A glutamate juts from one helix of our target, a PadR family transcriptional regulator from Gemmatimonadota, offering hydrogen bonds at the edge of a leucine-rich surface. Facing it is a 120-residue nanobody.

Target sequence: MKKRLAGFEELVLLATGSLGEEAYGVTVQQRLEAETGSAVALGAVYAVLDRLERKGYVRSAWGEATPRRGGRRKRMFRVTAPGVTALRAMGRIRSRLALLHRDQT

Starting nanobody: QVQLQESGGGLVQPGGSLRLSCAASGLTSDYYSWSWYRQAPGKERELVATTSILGGGTQYADSVKGRFTISRDNAKNTVSLQMNSLKPEDTAVYYCNLGALGSTGFETYWGQGTQVTVSS

Co-folded model of the target and the binder:
């Protein structure tokens, strides 16, 4: 049985996708902290992003170097079509489980 | 296709209250977040309040904390903004915004806006 997204992988993938063209380590970290209300280590963000890239769910590329950033490029991330598909599959499972609980509206 | 319809704007005296609502039609995503933005004449559009995608919390601009409350009703696909203790500086066009995961990625939808005027 293939595993779906792990819980933290789902959060990182959602954060990355929601940032669009602005997704890099620090912005993903900040978005995750906003979503969870908890501190998130930048190293953990990069470790998960690397794992997601090995799975084909994200793609990275080096952005433009600028003098204001000390001349260093940012490693930019984008969610791939397989990544979107994986998120949607998790969303359907979540919605199905919520219906089994017969949520009171 | 997702469409947003806002309601609830109007004229109110300082210290008064208004409740804005926004309804989405055509929403099929399992991952989405609501936001309210506002734009006063001659100013940039600014974020007022937002919900999290997974429902873990809400965030507010400092200028409205303690006075405004955002809430969502997933069964009706609506979001509301309760605005209390209104001040003249809250005068603006208020826009609802929905960010949702679609088939090719995250997509953003805007309402047409509703005028809120706070005047003595």
């Amino acid at each position: 049985m293939k595993k779906r997204l792990a819980g933290f992988e789902e959060l990182v993938l959602l954060a990355t996708g929601s940032l669009g063209e602005e997704a890099y380590g620090v912005t993903v970290q900040q978005r995750l902290e906003a979503e969870t209300g908890s501190a998130v280590a930048l190293g953990a963000v990069y470790a998960v992003l690397d794992r997601l890239e090995r799975k084909g769910y994200v793609r990275s590329a080096w952005g433009e170097a600028t003098p204001r950033r000390g001349g260093r490029r940012k490693r930019m991330f984008r969610v791939t079509a397989p990544g979107v598909t994986a998120l949607r599959a998790m969303g359907r499972i979540r919605s199905r489980l919520a219906l089994l609980h017969r949520d009171q509206t | 296709q997702v469409q947003l319809q806002e309601s609830g704007g109007g004229l109110v005296q300082p210290g008064g209250s208004l409740r804005l609502s926004c309804a989405a039609s055509g929403l099929t995503s399992d991952y989405y977040s609501w936001s309210w933005y506002r734009q006063a004449p001659g100013k940039e559009r600014e974020l007022v309040a937002t919900t999290s995608i997974l429902g873990g919390g809400t965030q507010y601009a400092d200028s409205v904390k303690g006075r405004f409350t955002i809430s969502r009703d997933n069964a009706k696909n609506t979001v509301s903004l309760q605005m209390n203790s209104l001040k003249p500086e809250d005068t603006a066009v208020y826009y609802c915004n929905l960010g949702a995961l679609g088939s090719t990625g995250f997509e953003t939808y805007w309402g047409q806006g509703t005028q809120v005027t706070v005047s003595s």

All structures and binding effects here are computed, not measured in a lab. Numbering runs sequentially along each chain, with no antibody scheme.

The nanobody's three loops share the starting interface. CDR1 lies near target E10 and G91, CDR2 meets that glutamate, E35, and CDR3 reaches from target L14 to R88. Each round changes the current lead, the best nanobody so far.

Problem: Which way do Y31W, S52Y and L54S together shift affinity?

Solution: Sharply downward, by prediction. Binder Y31 hydrogen-bonds to target E10 and rests against L14, L87 and G91, while binder S52 meets target E35 and binder L54 covers target L11 and L14. The variant has no reliable placement. Crowding from two larger rings or loss of the greasy leucine could be responsible.

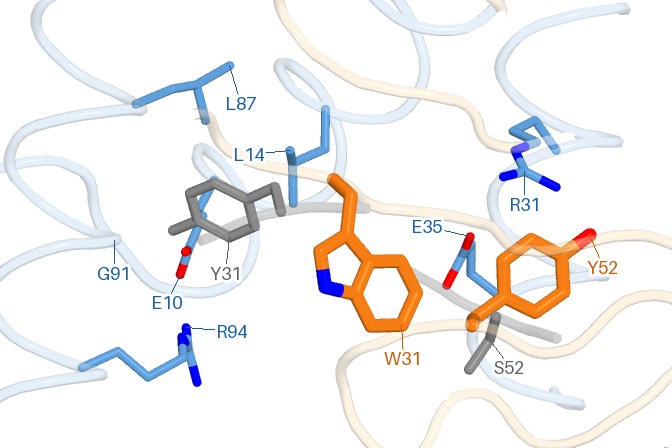
Y31W and S52Y, overlaid on the earlier pose near target E10, L14, E35 and L87, with old side chains gray, new ones orange and target residues blue. Each close-up shows one of several predicted models, with close polar atoms joined by dashes; the discussion ignores those that don't recur across predictions.

Problem: What does L101P do to the strength of the complex?

Solution: It greatly weakens the modelled complex. In CDR3, L101 leans on target L87 and R88, and with proline no convincing pose emerges. Proline both shortens the hydrophobic reach and restricts the backbone, and either might upset this loop.

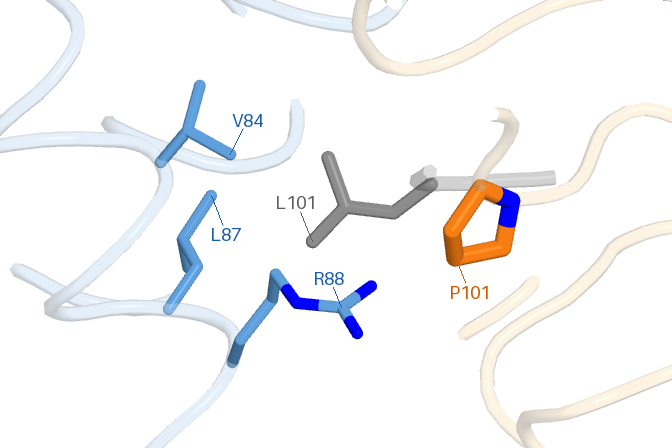
L101P, overlaid on the earlier pose beside target V84, L87 and R88.

Problem: True or false: Y31H, L101T and G105F would favor binding?

Solution: False; they are predicted to disfavor it strongly, and the pose becomes uncertain. Binder Y31 and L101 both touch target L87, which smaller, more polar replacements may cover poorly. A large ring also arrives where binder G105 only grazes target V84. The starting design remains the current lead.

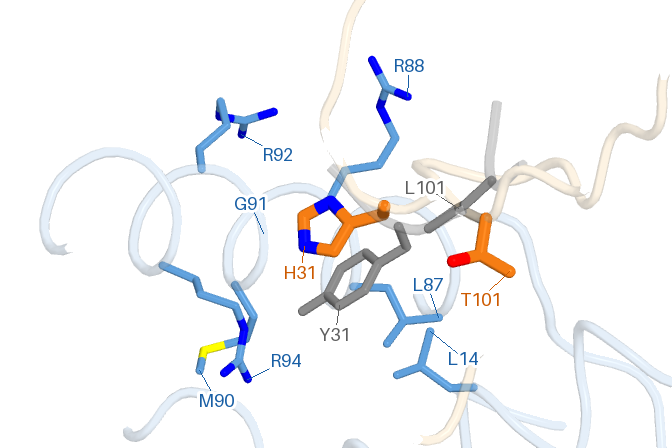
Y31H and L101T, overlaid on the earlier pose near target L14, L87, R88 and G91.

Problem: Do S52G, I53V and G105S weaken the interaction?

Solution: No, the predicted interaction tightens, and all three carry forward. In CDR2, G52 loosens serine's contact with target E35, while V53 keeps the backbone hydrogen bond to that glutamate and now rests on target L14. Binder S105, like the glycine, only brushes target V84.

The nanobody also shifts. Its D30 leaves target G91, R92 and S95, but its S33 and S35 gain hydrogen bonds to target R31, and its Y37 meets target E22. This new seating may explain the gain, though no single change can claim it.

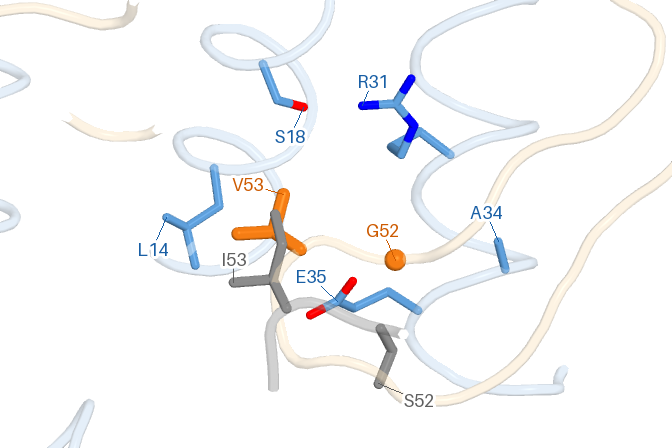
I53V and S52G with target L14, R31, A34 and E35.

Problem: Does a variant with G57P, T104G and F106N gain or lose affinity against the current lead?

Solution: It loses a great deal of predicted affinity and has no dependable pose. Binder G57 and T104 merely skim target A34 and V84, but binder F106 nestles among target L14, G17, S18, V79, V84 and L87. Trading that ring for a small polar amide is the likeliest culprit, although altered loop flexibility could contribute.

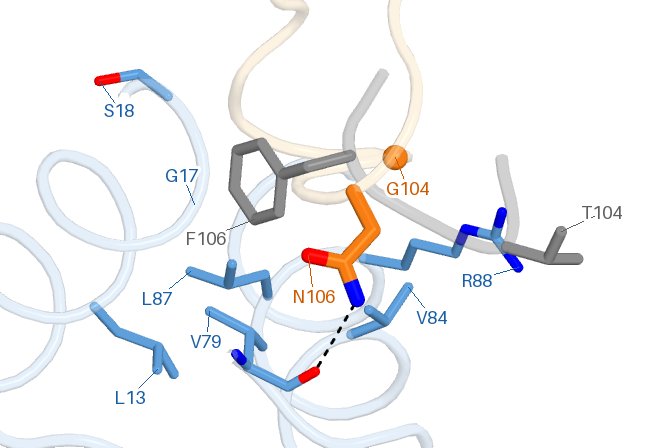
F106N and T104G with target G17, S18, V79, V84 and L87.

Problem: In which direction do G52R, L54M and T58Q move affinity?

Solution: Steeply downward in the computation, with no settled pose. Binder G52 sits close to target A34 and E35, where arginine may be too bulky despite its complementary charge. The round also replaces binder L54, which contacts target L14 and E35, and binder T58, which grazes target A34, so the blame cannot be assigned.

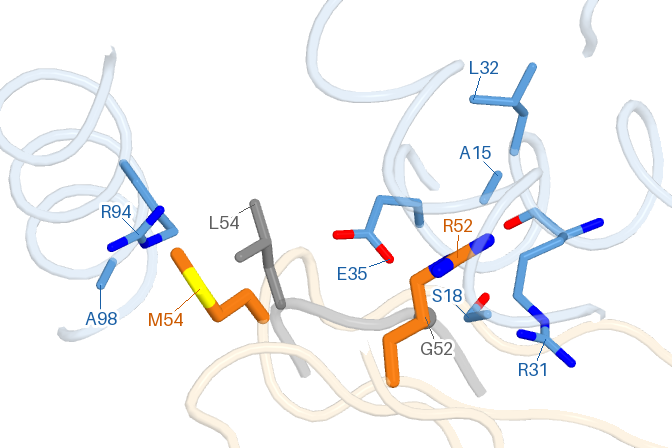
G52R and L54M, overlaid on the earlier pose near target S18, R31, L32 and E35.

Problem: How does G52S affect the strength of the complex?

Solution: It strengthens the predicted complex and joins the current lead. The restored serine sits against target A34 and E35, which glycine hardly reaches, suggesting that a small side chain usefully fills this gap. Elsewhere, binder L101 gains contact with target L87, while binder L54 stops leaning on target E35. A successful set of changes can evidently include one that is better undone.

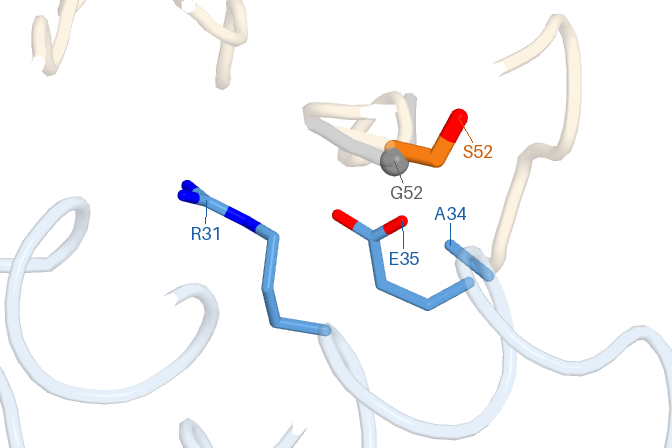
G52S with target R31, A34 and E35.

Problem: True or false: relative to the current lead, G99N would favor binding?

Solution: False; it is expected to disfavor binding and is set aside. In CDR3, glycine scarcely meets target S18, whereas asparagine presses against it and hydrogen-bonds to its backbone. But binder S35 loses its hydrogen bond to target R31, binder R45 its salt bridge to target E22, and binder L47 its contact with target Q30. Those losses may outweigh the local gain.

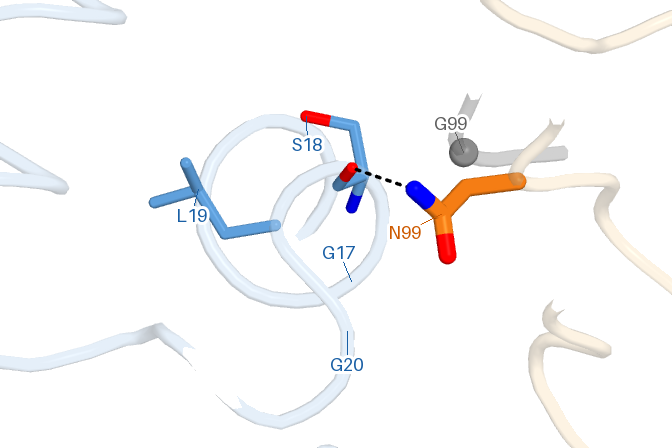
G99N with target G17, S18, L19 and G20.

Problem: Do G102V, S103E and F106W loosen the hold on the target?

Solution: Yes, the modelled interaction is far weaker, with no trustworthy pose. Binder G102 hydrogen-bonds through its backbone to target R88, and binder S103 lightly touches target V84 and R88. Valine may distort that stretch of loop, or tryptophan may overfill the space binder F106 occupies.

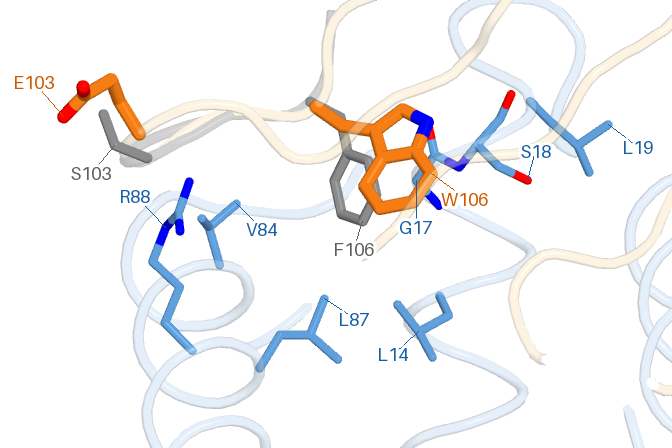
F106W and S103E with target L14, S18, V84, L87 and R88.

Problem: Does the S103D variant gain or lose affinity?

Solution: It loses predicted affinity, so the current lead stands. Aspartate turns a glancing contact with target R88 into a salt bridge, while binder L101 slips off target L87. An exposed charge pair competes with water and may not repay the lost hydrophobic contact in this setting.

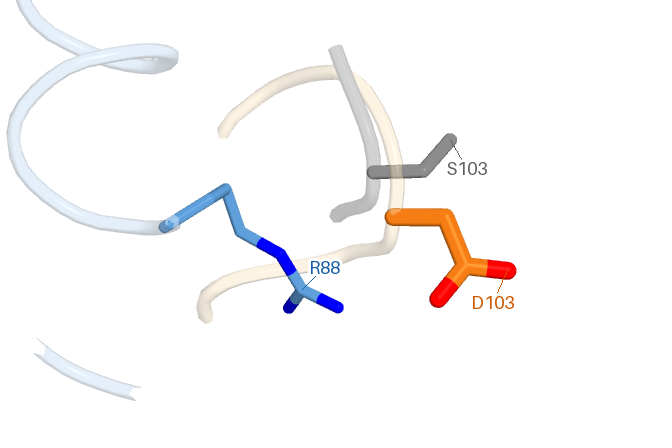
S103D with target R88.

Problem: Which way does affinity go with S52V, G99N and S103D combined?

Solution: Upward; predicted affinity rises, and all three are kept. Binder V52 holds serine's place against target A34 and E35, binder N99 bonds to the backbone of target S18, and binder D103 pairs with target R88. Target R31 changes partners, leaving binder S33 and S35 for contact with binder T50 and a hydrogen bond with binder Q59. Binder Y37 lets go of target E22.

Two changes that each hurt alone now belong to an improvement. Valine may seat CDR2 in a way that accommodates them, but it is never tested alone, so the credit goes to the combination.

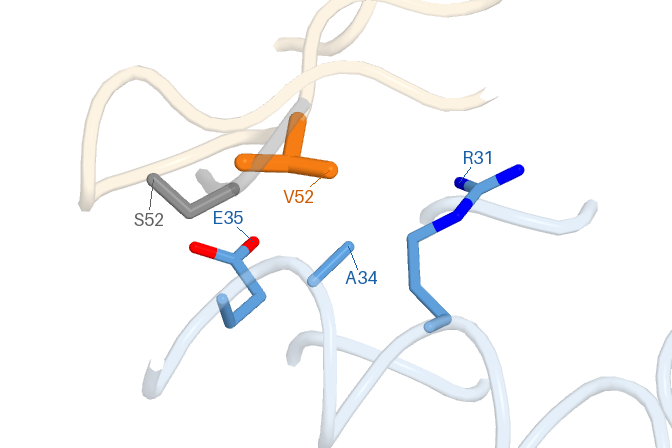
S52V with target R31, A34 and E35.

Problem: What does L54A do to the strength of the complex?

Solution: It weakens the computed complex severely. Binder L54 covers target L14 and makes a backbone hydrogen bond to target E35, while alanine manages only a faint touch on that glutamate. The pose shifts, parting binder T50 from target R31 and binder V52 from target A34, and breaking the bond from binder V53 to target E35. The leucine appears to anchor the whole loop.

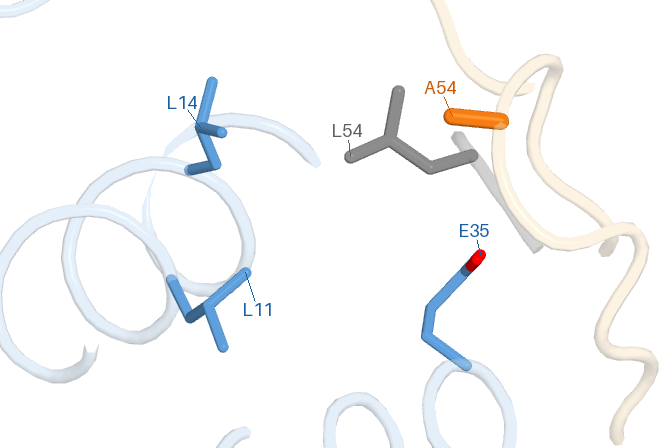
L54A with target L11, L14 and E35.

Problem: True or false: T50I, V52L and F106L would favor binding?

Solution: False; predicted binding falls heavily, and no clear pose remains. Binder T50 and V52 already fit against target R31, A34 and E35, so larger side chains may crowd that helix. Leucine may also underfill the patch that binder F106 covers, around target V79, V84 and L87. Being hydrophobic does not guarantee a fit.

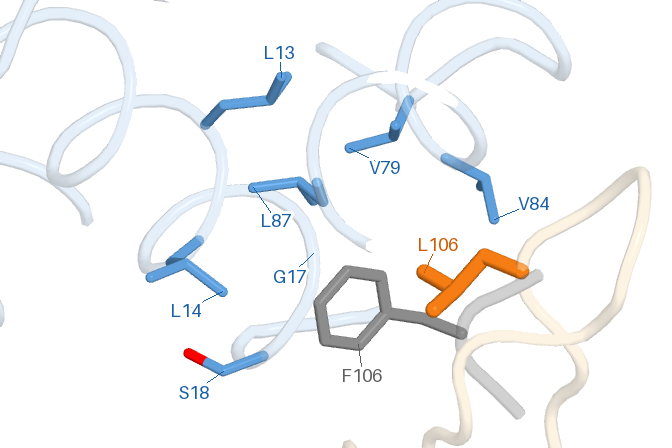
F106L with target L14, G17, V79, V84 and L87.

Problem: Do N99L, D103S and S105W weaken the interaction?

Solution: Yes, greatly, according to a prediction that cannot place the variant with confidence. Leucine cannot make asparagine's side-chain hydrogen bond to target S18, and serine lacks the charge to pair with target R88. Tryptophan adds bulk where binder S105 just skims target V84. Any of these could contribute.

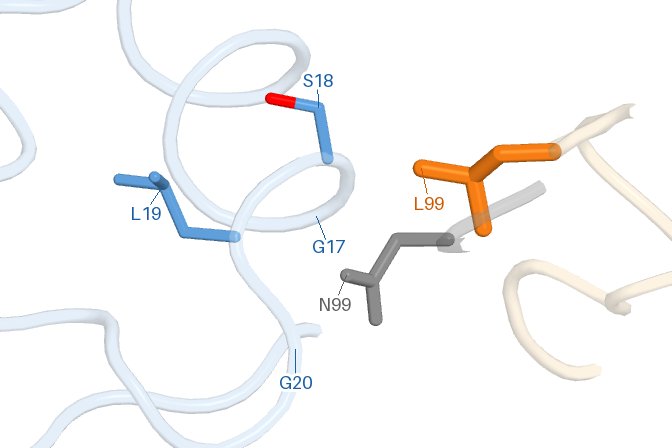
N99L with target G17, S18, L19 and G20.

Problem: Is affinity gained or lost with V53G, L101Y and T104N?

Solution: Much of the expected affinity is lost, along with any reliable pose. Glycine may loosen the binder backbone that bonds to target E35, and tyrosine may fit poorly where binder L101 meets target V84 and L87. Binder T104 has only marginal contact with target A81 and V84, which offers little explanation.

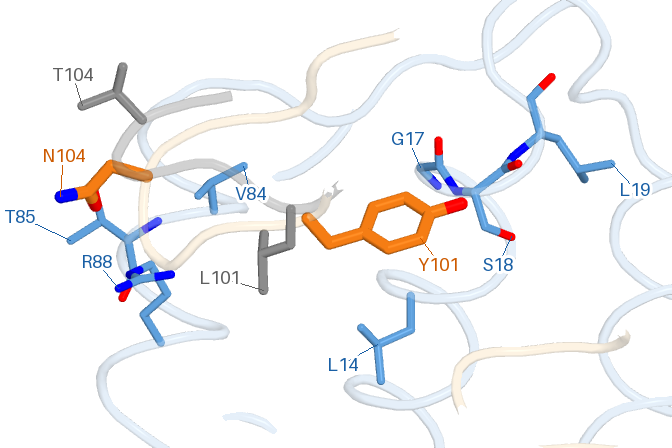
L101Y and T104N, overlaid on the earlier pose near target L14, S18, V84 and R88.

Problem: In which direction do Q59Y, D103Q and T104M shift affinity?

Solution: Far downward in the model, with the placement unresolved. Binder Q59 hydrogen-bonds to target R31 and lies against it and A34, a geometry that a rigid tyrosine may not reproduce. D103Q removes the charge facing target R88, and T104M lengthens a side chain near target A81 and V84. Their effects cannot be separated.

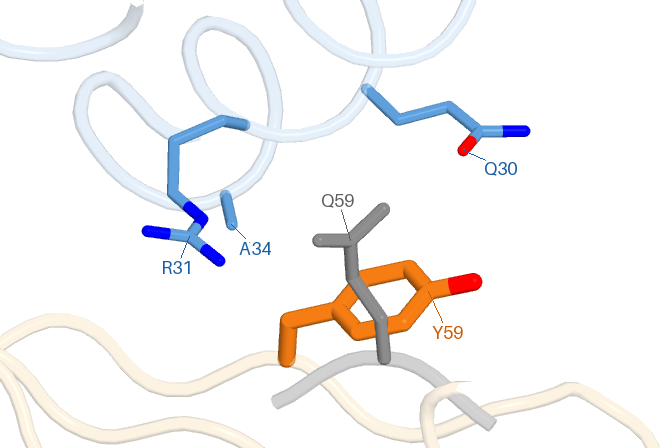
Q59Y with target Q30, R31 and A34.

Problem: What do G56E, L101M and T104S do to the strength of the complex?

Solution: They strengthen the predicted complex and are kept. Binder M101 retains leucine's contacts with target V84 and L87 and extends to R88, plausibly because its flexible chain follows the helix surface. Binder E56, like the glycine before it, has no stable partner, and binder S104 only brushes target T80, A81 and V84.

Elsewhere, the nanobody's framework residue E44 meets target P67, while binder T50 leaves target R31 and binder G102 loses its bond to target R88. Methionine is a tempting explanation, but this round does not isolate it.

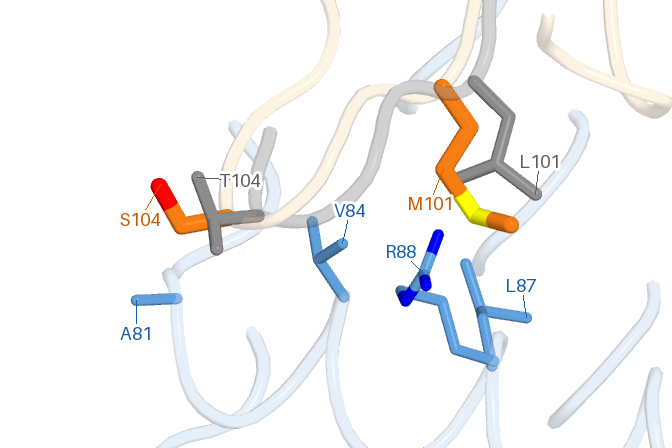
L101M and T104S with target A81, V84, L87 and R88.

That variant is the best design overall: QVQLQESGGGLVQPGGSLRLSCAASGLTSDYYSWSWYRQAPGKERELVATTVVLGEGTQYADSVKGRFTISRDNAKNTVSLQMNSLKPEDTAVYYCNLNAMGDSSFETYWGQGTQVTVSS

It carries S52V, I53V, G56E, G99N, L101M, S103D, T104S and G105S. Its interface is modelled with confidence, and it is predicted to bind far better than the starting nanobody.

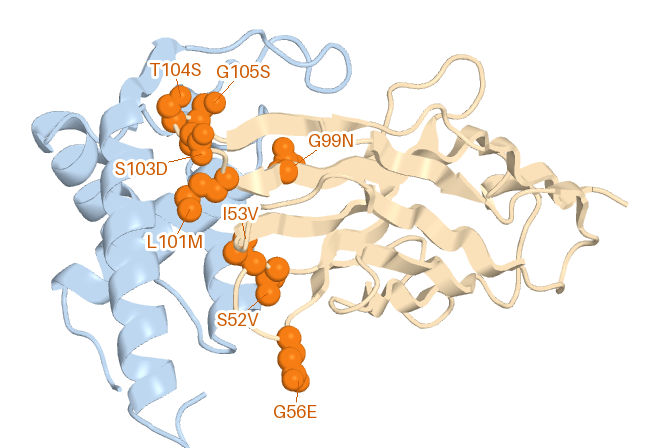
The final complex, with the target pale blue, the binder pale orange and side chains that differ from the start as orange spheres.

So what does this target want? The predictions favor well-fitted hydrophobic cover for its L14, V84 and L87. Leucine at binder position 54 has the most direct support, and leucine or methionine suits position 101. Binder Y31 lies on target L14 and G91, and binder F106 spans target G17, S18, V79, V84 and L87. Both rings look worth keeping, although they are only ever replaced alongside other changes.

Around that core, the predictions favor a compact serine or valine at binder position 52, with the backbone of positions 53 to 55 hydrogen-bonding to target E35. Binder S33 and Q59 supply polar partners for target R31. Binder N99 and D103 engage target S18 and R88, but are favored only as a package with binder V52.

The predictions argue against proline at binder position 101, against trimming binder L54 and, less directly, against large side chains at binder positions 52 and 105. They also caution against adding a hydrogen bond or salt bridge without checking what the rest of the interface gives up.